# Varying an antibody Fv against a Clostridium XkdX family protein

The target, an XkdX family protein from Clostridium: MTKILENLINNKYYSTKEEVEQKLNVFFAFNVLTQEEYTKLMQLVEEKYKESVVEDNKQEEATA

The starting antibody Fv, numbered sequentially along each chain: VH: EVQLVQSGAEVKKPGESLKISCKGSGYNFTMSFIGWVRQMPGKGLEWMGIIYILDNHIRYSPSFQGQVTISADKSITTAYLQWSSLKASDTAMYYCARIDVEKDNLAFDLWGQGTLVTVSS VL: DIVMTQTPLSSPVTLGQPASISCRSSQSLVSDFGYTYLSWLQQRPGQPPRLLIYEASDRFSGVPDRFSGSGAGTDFTLKISRVEAEDVGVYYCMQTNKVPYTFGGGTKVEIK

The predicted pose of the binder on its target:
Amino acid sequence: MTKILENLINNKYYSTKEEVEQKLNVFFAFNVLTQEEYTKLMQLVEEKYKESVVEDNKQEEATA
Amino acid sequence: EVQLVQSGAEVKKPGESLKISCKGSGYNFTMSFIGWVRQMPGKGLEWMGIIYILDNHIRYSPSFQGQVTISADKSITTAYLQWSSLKASDTAMYYCARIDVEKDNLAFDLWGQGTLVTVSS
Amino acid sequence: DIVMTQTPLSSPVTLGQPASISCRSSQSLVSDFGYTYLSWLQQRPGQPPRLLIYEASDRFSGVPDRFSGSGAGTDFTLKISRVEAEDVGVYYCMQTNKVPYTFGGGTKVEIK
Repeated sequence: MTKILENLINNKYYSTKEEVEQKLNVFFAFNVLTQEEYTKLMQLVEEKYKESVVEDNKQEEATA
Repeated sequence: EVQLVQSGAEVKKPGESLKISCKGSGYNFTMSFIGWVRQMPGKGLEWMGIIYILDNHIRYSPSFQGQVTISADKSITTAYLQWSSLKASDTAMYYCARIDVEKDNLAFDLWGQGTLVTVSS
Repeated sequence: DIVMTQTPLSSPVTLGQPASISCRSSQSLVSDFGYTYLSWLQQRPGQPPRLLIYEASDRFSGVPDRFSGSGAGTDFTLKISRVEAEDVGVYYCMQTNKVPYTFGGGTKVEIK
């Protein structure tokens, strides 16, 4: 599931940070994700879903 | 048997609407993505968009955004591709294909047989 | 958008001889977690595509071992070690790293 979730995060399938965080929290609570996987994915969410305004996207995409 | 079965060939006129279907069976349809791919006559493959069945989130190729609607009905394990007003340039073969969440490989590993759509006056 | 460039456009081969197909991406297909989102598809005449290789080099279930994939980053190769009559068709590389997902232009393999 980690590859799927990485891809969803990197491509911003979900429009808001809160929406994707809620999904990760549910998967962690139901033991679909290990603590290590959850931590990696939450760090990626923070990197990709920084409060970015469209006009501030002139820099290269952040790597996850 | 694990399969995607698409609706039959369509012959339409410009301006008509159309909704074609892709029914999955033999696997957990809800824990999957269905993508739609166009192949114009004699041409290569073009990704149109994808739907995550679990939560109905959709991503479109920019080339198809606003041109088609992707949807699904989990209760009958079916995904749809829909035009509100067909053009002659929509004449093509349309495939649906699956990404399986359990396999976690981000690959289209199951393909429907295709639906030929012919739009001509 | 990630552009996928395949060469050659056409690969006529003698039955039983190897074939090699190249795919180059305009951006790296390696994700932040180190996964490579490159697939190879086969489309036989009159049939839908089928998956051959995923993650650049992993052979999908039921695919003969004469098919192999290699490469990393932006340069990828599909090899058929001994072409058989049933291998005639068009081969596509595809990336699923970034939306929009994109295909190469295709390589036609045919028996000469």

Every structure and every change in binding described here was computed, and none was measured.

## 1. Light-chain F33Y

Light-chain F33Y, in CDR-L1, was predicted to be neutral. Phe33 lay against the target's Thr2, Glu6, Lys40, Leu41 and Leu44, with its backbone hydrogen-bonded to Glu6. Tyrosine preserved all this and added hydrogen bonds to the backbone of Lys40 and Leu41, while some packing on the target's Lys3 and Leu8 disappeared elsewhere. The new bonds may only have repaid the cost of taking a hydroxyl out of water. The starting design was retained.

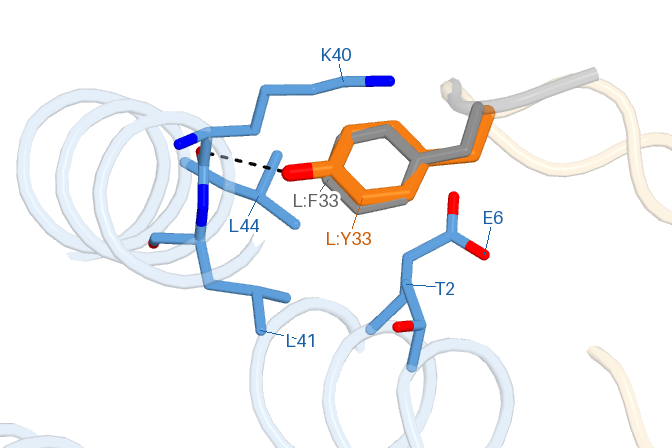
Light-chain F33Y, with the old side chain in gray, the new one in orange, and the target's Thr2, Glu6, Lys40, Leu41 and Leu44 in blue. Dashes in these pictures mark polar contacts in a single prediction; only those that persist from model to model count as bonds in the text.

## 2. Heavy-chain D104T

Heavy-chain D104T, in CDR-H3, scored far below the starting design. Asp104 had hydrogen-bonded to the backbone of the target's Met1, Thr2, Lys3 and Ile4, where a helix begins. A helix's first turn exposes amide groups and carries a partial positive charge, so a carboxylate probably suited it better than a neutral hydroxyl. The threonine variant could not be placed reliably on the target and was dropped.

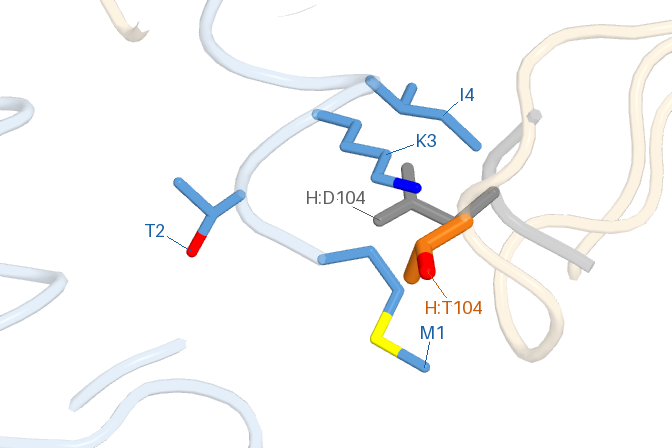
Heavy-chain D104T beside the target's Met1, Thr2, Lys3 and Ile4.

## 3. Heavy-chain F33D

With heavy-chain F33D, in CDR-H1, predicted binding was weaker than at the start. The phenyl ring had rested on the target's Ile4 and Leu8, whereas aspartate only grazed Ile4. A short, charged side chain was probably a poor partner for this hydrophobic patch, and phenylalanine stayed.

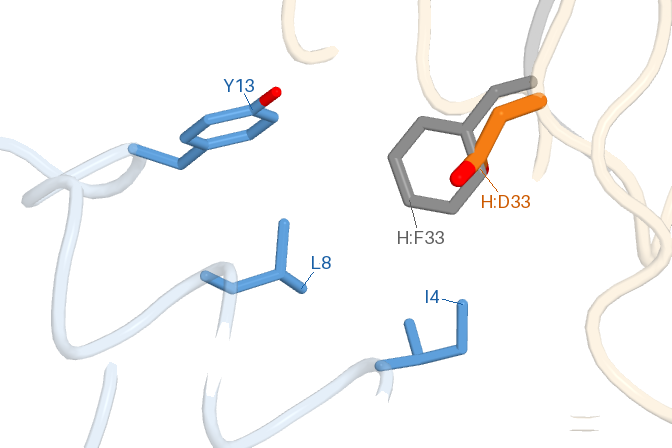
Heavy-chain F33D with the target's Ile4, Leu8 and Tyr13.

## 4. Heavy-chain D104W

Heavy-chain D104W was strongly disfavored by the calculation and was discarded. No dependable model of the complex emerged, so tryptophan's contacts were unknown. Its bulky, uncharged ring presumably could not reproduce aspartate's hydrogen bonds to the start of the target's helix.

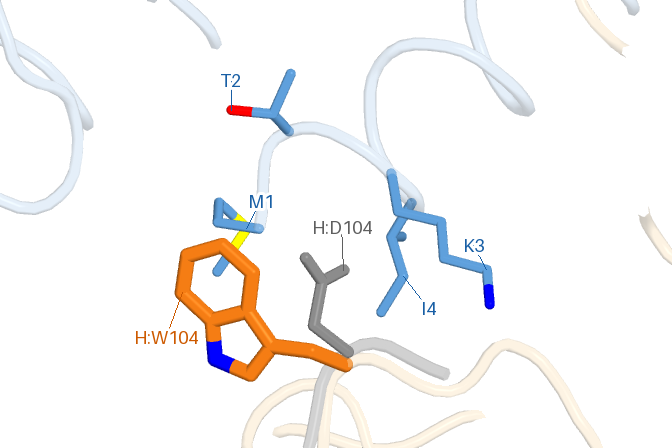
Heavy-chain D104W near the target's Met1, Thr2, Lys3 and Ile4.

## 5. Light-chain F33K

Light-chain F33K underperformed the starting design in silico. Lysine still touched the target's Glu6, but lost the backbone hydrogen bond to it and the packing against Thr2, Lys40, Leu41 and Leu44. Neighboring light-chain Asp32 also lost contact with Leu44. A flexible, charged chain apparently covered this surface less well than an aromatic ring, so it was not kept.

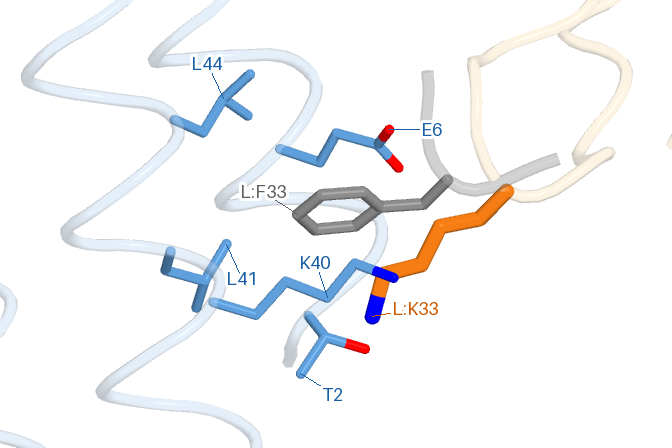
Light-chain F33K among the target's Thr2, Glu6, Lys40, Leu41 and Leu44.

## 6. Heavy-chain D55V

Heavy-chain D55V, in CDR-H2, was predicted to be deleterious. Asp55 had formed a hydrogen bond with the target's Tyr14 and a salt bridge with Lys23. Valine could make neither and simply leaned on Tyr13 and Tyr14. That nonpolar contact seemed insufficient to replace the polar pairing, and aspartate remained.

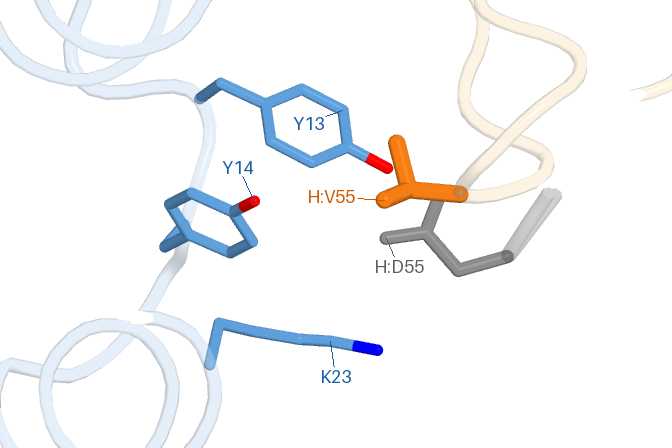
Heavy-chain D55V with the target's Tyr13, Tyr14 and Lys23.

## 7. Light-chain Y35W

Light-chain Y35W, in CDR-L1, scored about level with the starting design. Either ring lay against the target's Lys3, although heavy-chain Leu106 lost its own contact with that lysine in the variant. The larger ring found no new partner, which may explain the tie. Tyrosine was left in place.

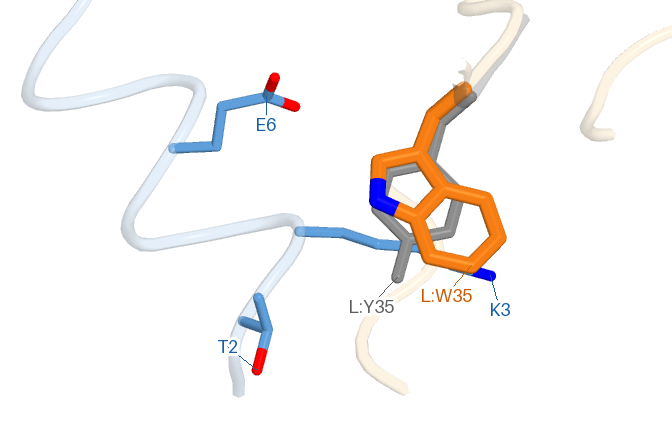
Light-chain Y35W beside the target's Thr2, Lys3 and Glu6.

## 8. Heavy-chain D104K

Heavy-chain D104K made predicted binding much weaker and was rejected. As with threonine and tryptophan, the bound arrangement was too uncertain to interpret. A positive charge would be expected to suit the start of a helix poorly, but the similar results for such different replacements suggested that losing the carboxylate was the common problem.

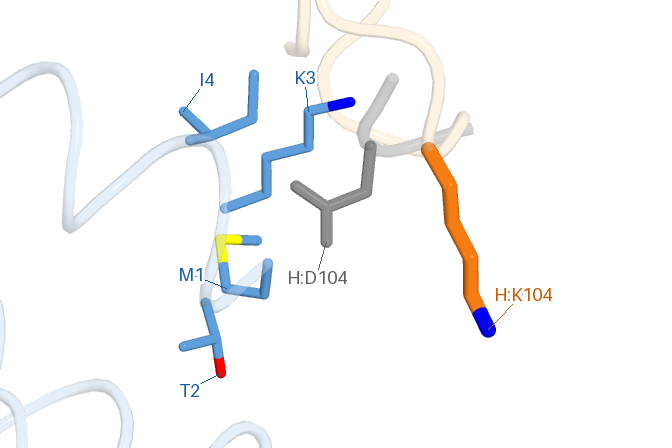
Heavy-chain D104K with the target's Met1, Thr2, Lys3 and Ile4.

## 9. Heavy-chain I50L

Heavy-chain I50L, in CDR-H2, left predicted binding essentially unchanged. Isoleucine had sat against the target's Tyr13, and leucine only brushed it, while heavy-chain His57 gained a hydrogen bond to that tyrosine's backbone. The position seemed to tolerate a reshaped aliphatic side chain of the same size. The starting design remained the best design so far.

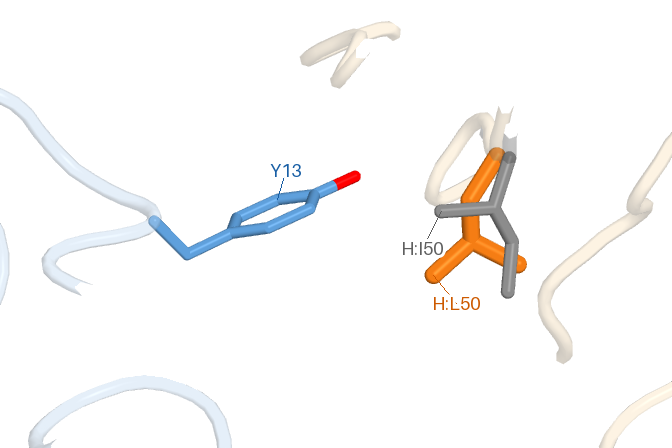
Heavy-chain I50L next to the target's Tyr13.

## 10. Light-chain Y37L

Light-chain Y37L, in CDR-L1, outperformed the starting design in silico. Tyr37 had pressed against the target's Lys3 and hydrogen-bonded to its backbone and to Glu6. Leucine gave these up for a glancing contact with Asn7, while heavy-chain His57 gained a hydrogen bond to the backbone of the target's Tyr13. The contacts did not explain the gain, since that same bond had also appeared in variants that brought no improvement. The mutation was carried forward.

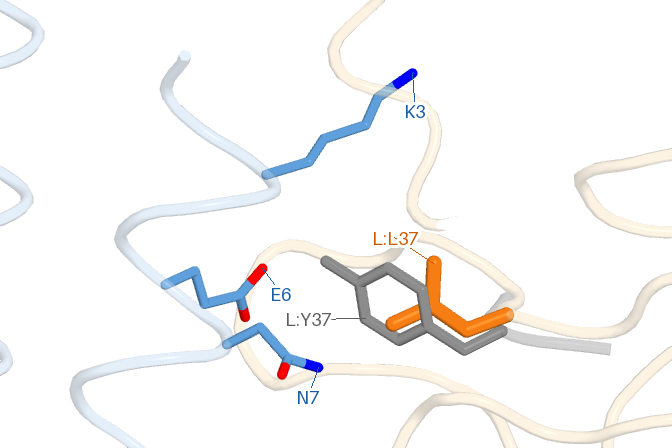
Light-chain Y37L with the target's Lys3, Glu6 and Asn7.

## 11. Heavy-chain F33L

Heavy-chain F33L, added to the design carrying light-chain Y37L, was favored by the calculation. Leucine maintained contact with the target's Ile4 and exchanged Leu8 for Tyr13. Elsewhere, hydrogen bonds formed from heavy-chain His57 to the target's Glu19 and from light-chain Asp32 to its Asn10. Together with the aspartate in trial 3, this suggested that the position needed a hydrophobic side chain but not a ring. Leucine joined the best design so far.

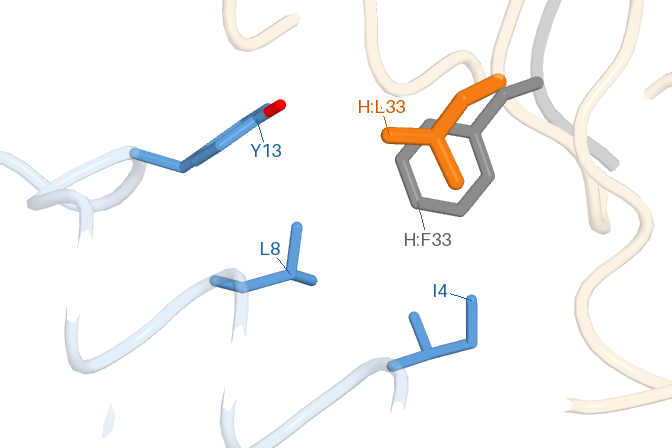
Heavy-chain F33L among the target's Ile4, Leu8 and Tyr13.

## 12. Light-chain V99L

Light-chain V99L, in CDR-L3, scored below the best design so far. Leucine preserved valine's packing and backbone hydrogen bond with the target's Asn11 and also reached Tyr13, so its own contacts showed no obvious defect. Farther away, light-chain Asp32 lost its bond to the target's Asn10 and lay near the like charge of Glu47 instead of Glu6. The longer side chain may have shifted the overall fit. Valine stayed.

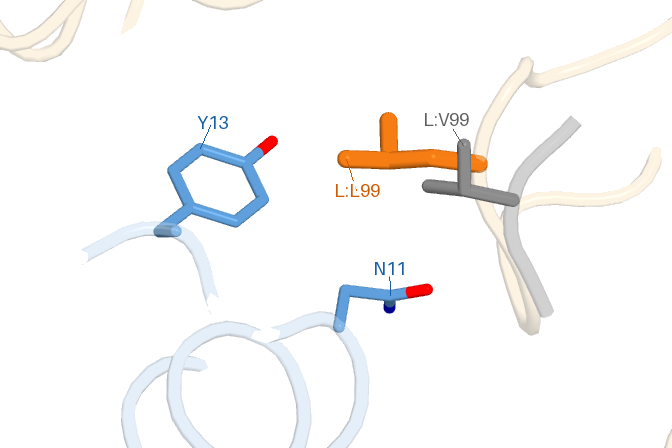
Light-chain V99L beside the target's Asn11 and Tyr13.

## 13. Heavy-chain D55V

Heavy-chain D55V, now tried on the design carrying light-chain Y37L and heavy-chain F33L, was predicted to be strongly deleterious. Valine touched the target's Lys23, but the salt bridge to it and the hydrogen bond to Tyr14 were gone again. Heavy-chain Leu33 also lost the target's Ile4, and heavy-chain His57 its bond to Glu19. Those wider losses might explain a larger penalty than in trial 6. Aspartate was retained.

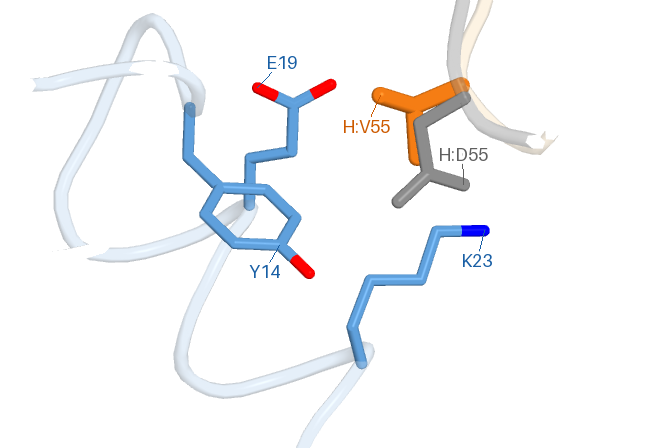
Heavy-chain D55V with the target's Tyr14, Glu19 and Lys23.

## 14. Heavy-chain I50Y

Heavy-chain I50Y underperformed the best design so far by a wide margin in silico. Like isoleucine, tyrosine met the target's Tyr13, but heavy-chain Leu33 lost its packing there and heavy-chain Asp55 no longer rested on the target's Tyr14. Since leucine had been tolerated, the likeliest reading was that the large ring crowded its neighbors. The mutation was dropped.

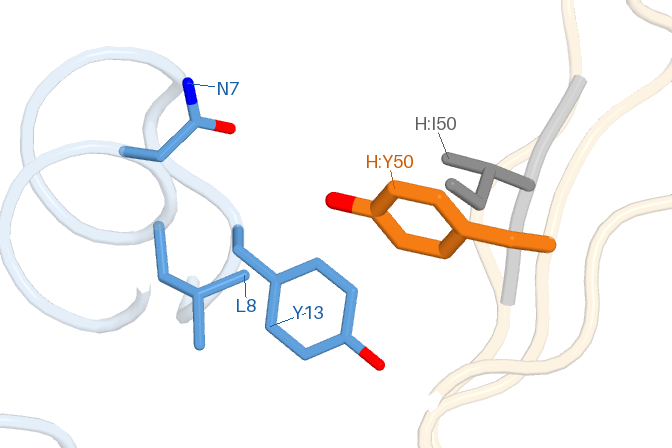
Heavy-chain I50Y near the target's Asn7, Leu8 and Tyr13.

## 15. Heavy-chain H57L

With heavy-chain H57L, in CDR-H2, predicted binding was stronger than for the best design so far. Leucine kept histidine's packing against the target's Tyr13 and Tyr14 but surrendered its hydrogen bonds to Glu19 and the Tyr13 backbone. Light-chain Val99 regained contact with Tyr13, while light-chain Asp32 lost its bond to the target's Asn10. A nonpolar side chain may have covered the tyrosines at a lower cost in shedding water. The mutation was kept.

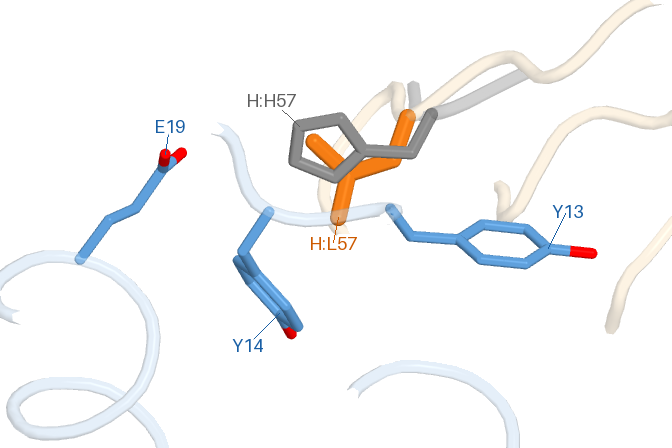
Heavy-chain H57L with the target's Tyr13, Tyr14 and Glu19.

## The best design overall

The best design combined light-chain Y37L with heavy-chain F33L+H57L. It scored far above the starting design, and its interface was modelled with confidence.

Its sequence: VH: EVQLVQSGAEVKKPGESLKISCKGSGYNFTMSLIGWVRQMPGKGLEWMGIIYILDNLIRYSPSFQGQVTISADKSITTAYLQWSSLKASDTAMYYCARIDVEKDNLAFDLWGQGTLVTVSS VL: DIVMTQTPLSSPVTLGQPASISCRSSQSLVSDFGYTLLSWLQQRPGQPPRLLIYEASDRFSGVPDRFSGSGAGTDFTLKISRVEAEDVGVYYCMQTNKVPYTFGGGTKVEIK

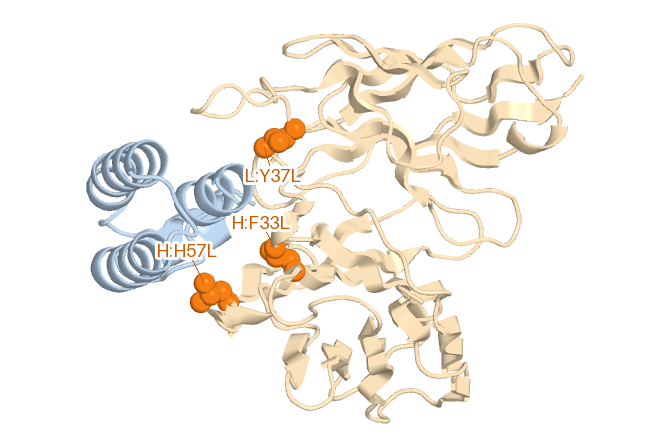
The whole final complex, with the target in pale blue, the binder in pale orange, and side chains that differ from the start as orange spheres.

## What this target wants from a binder

The predictions favored aspartate at heavy-chain 104, facing the backbone at the start of the target's first helix, and at heavy-chain 55, paired with its Tyr14 and Lys23. Every replacement tried at either position was disfavored.

Around the target's Ile4, Tyr13 and Tyr14, the calculation preferred medium-sized aliphatic side chains: leucine at heavy-chain 33 and 57, and isoleucine or leucine at heavy-chain 50. Light-chain 33 did best with an aromatic ring against the target's Leu41 and Leu44, while light-chain 35 accepted tyrosine or tryptophan against its Lys3. Leucine was favored at light-chain 37 for reasons that remained unclear. Hydrogen bonds from CDR-L3 to the target's Asn7 and Asn11 persisted in the final model, though their contribution was not isolated.

The predictions argued against aspartate at heavy-chain 33, lysine at light-chain 33, and extra bulk at heavy-chain 50 or light-chain 99. Nor did they reward hydrogen bonds for their own sake: they favored keeping the aspartate anchors and covering the target's nonpolar surfaces with hydrophobic side chains of fitting size.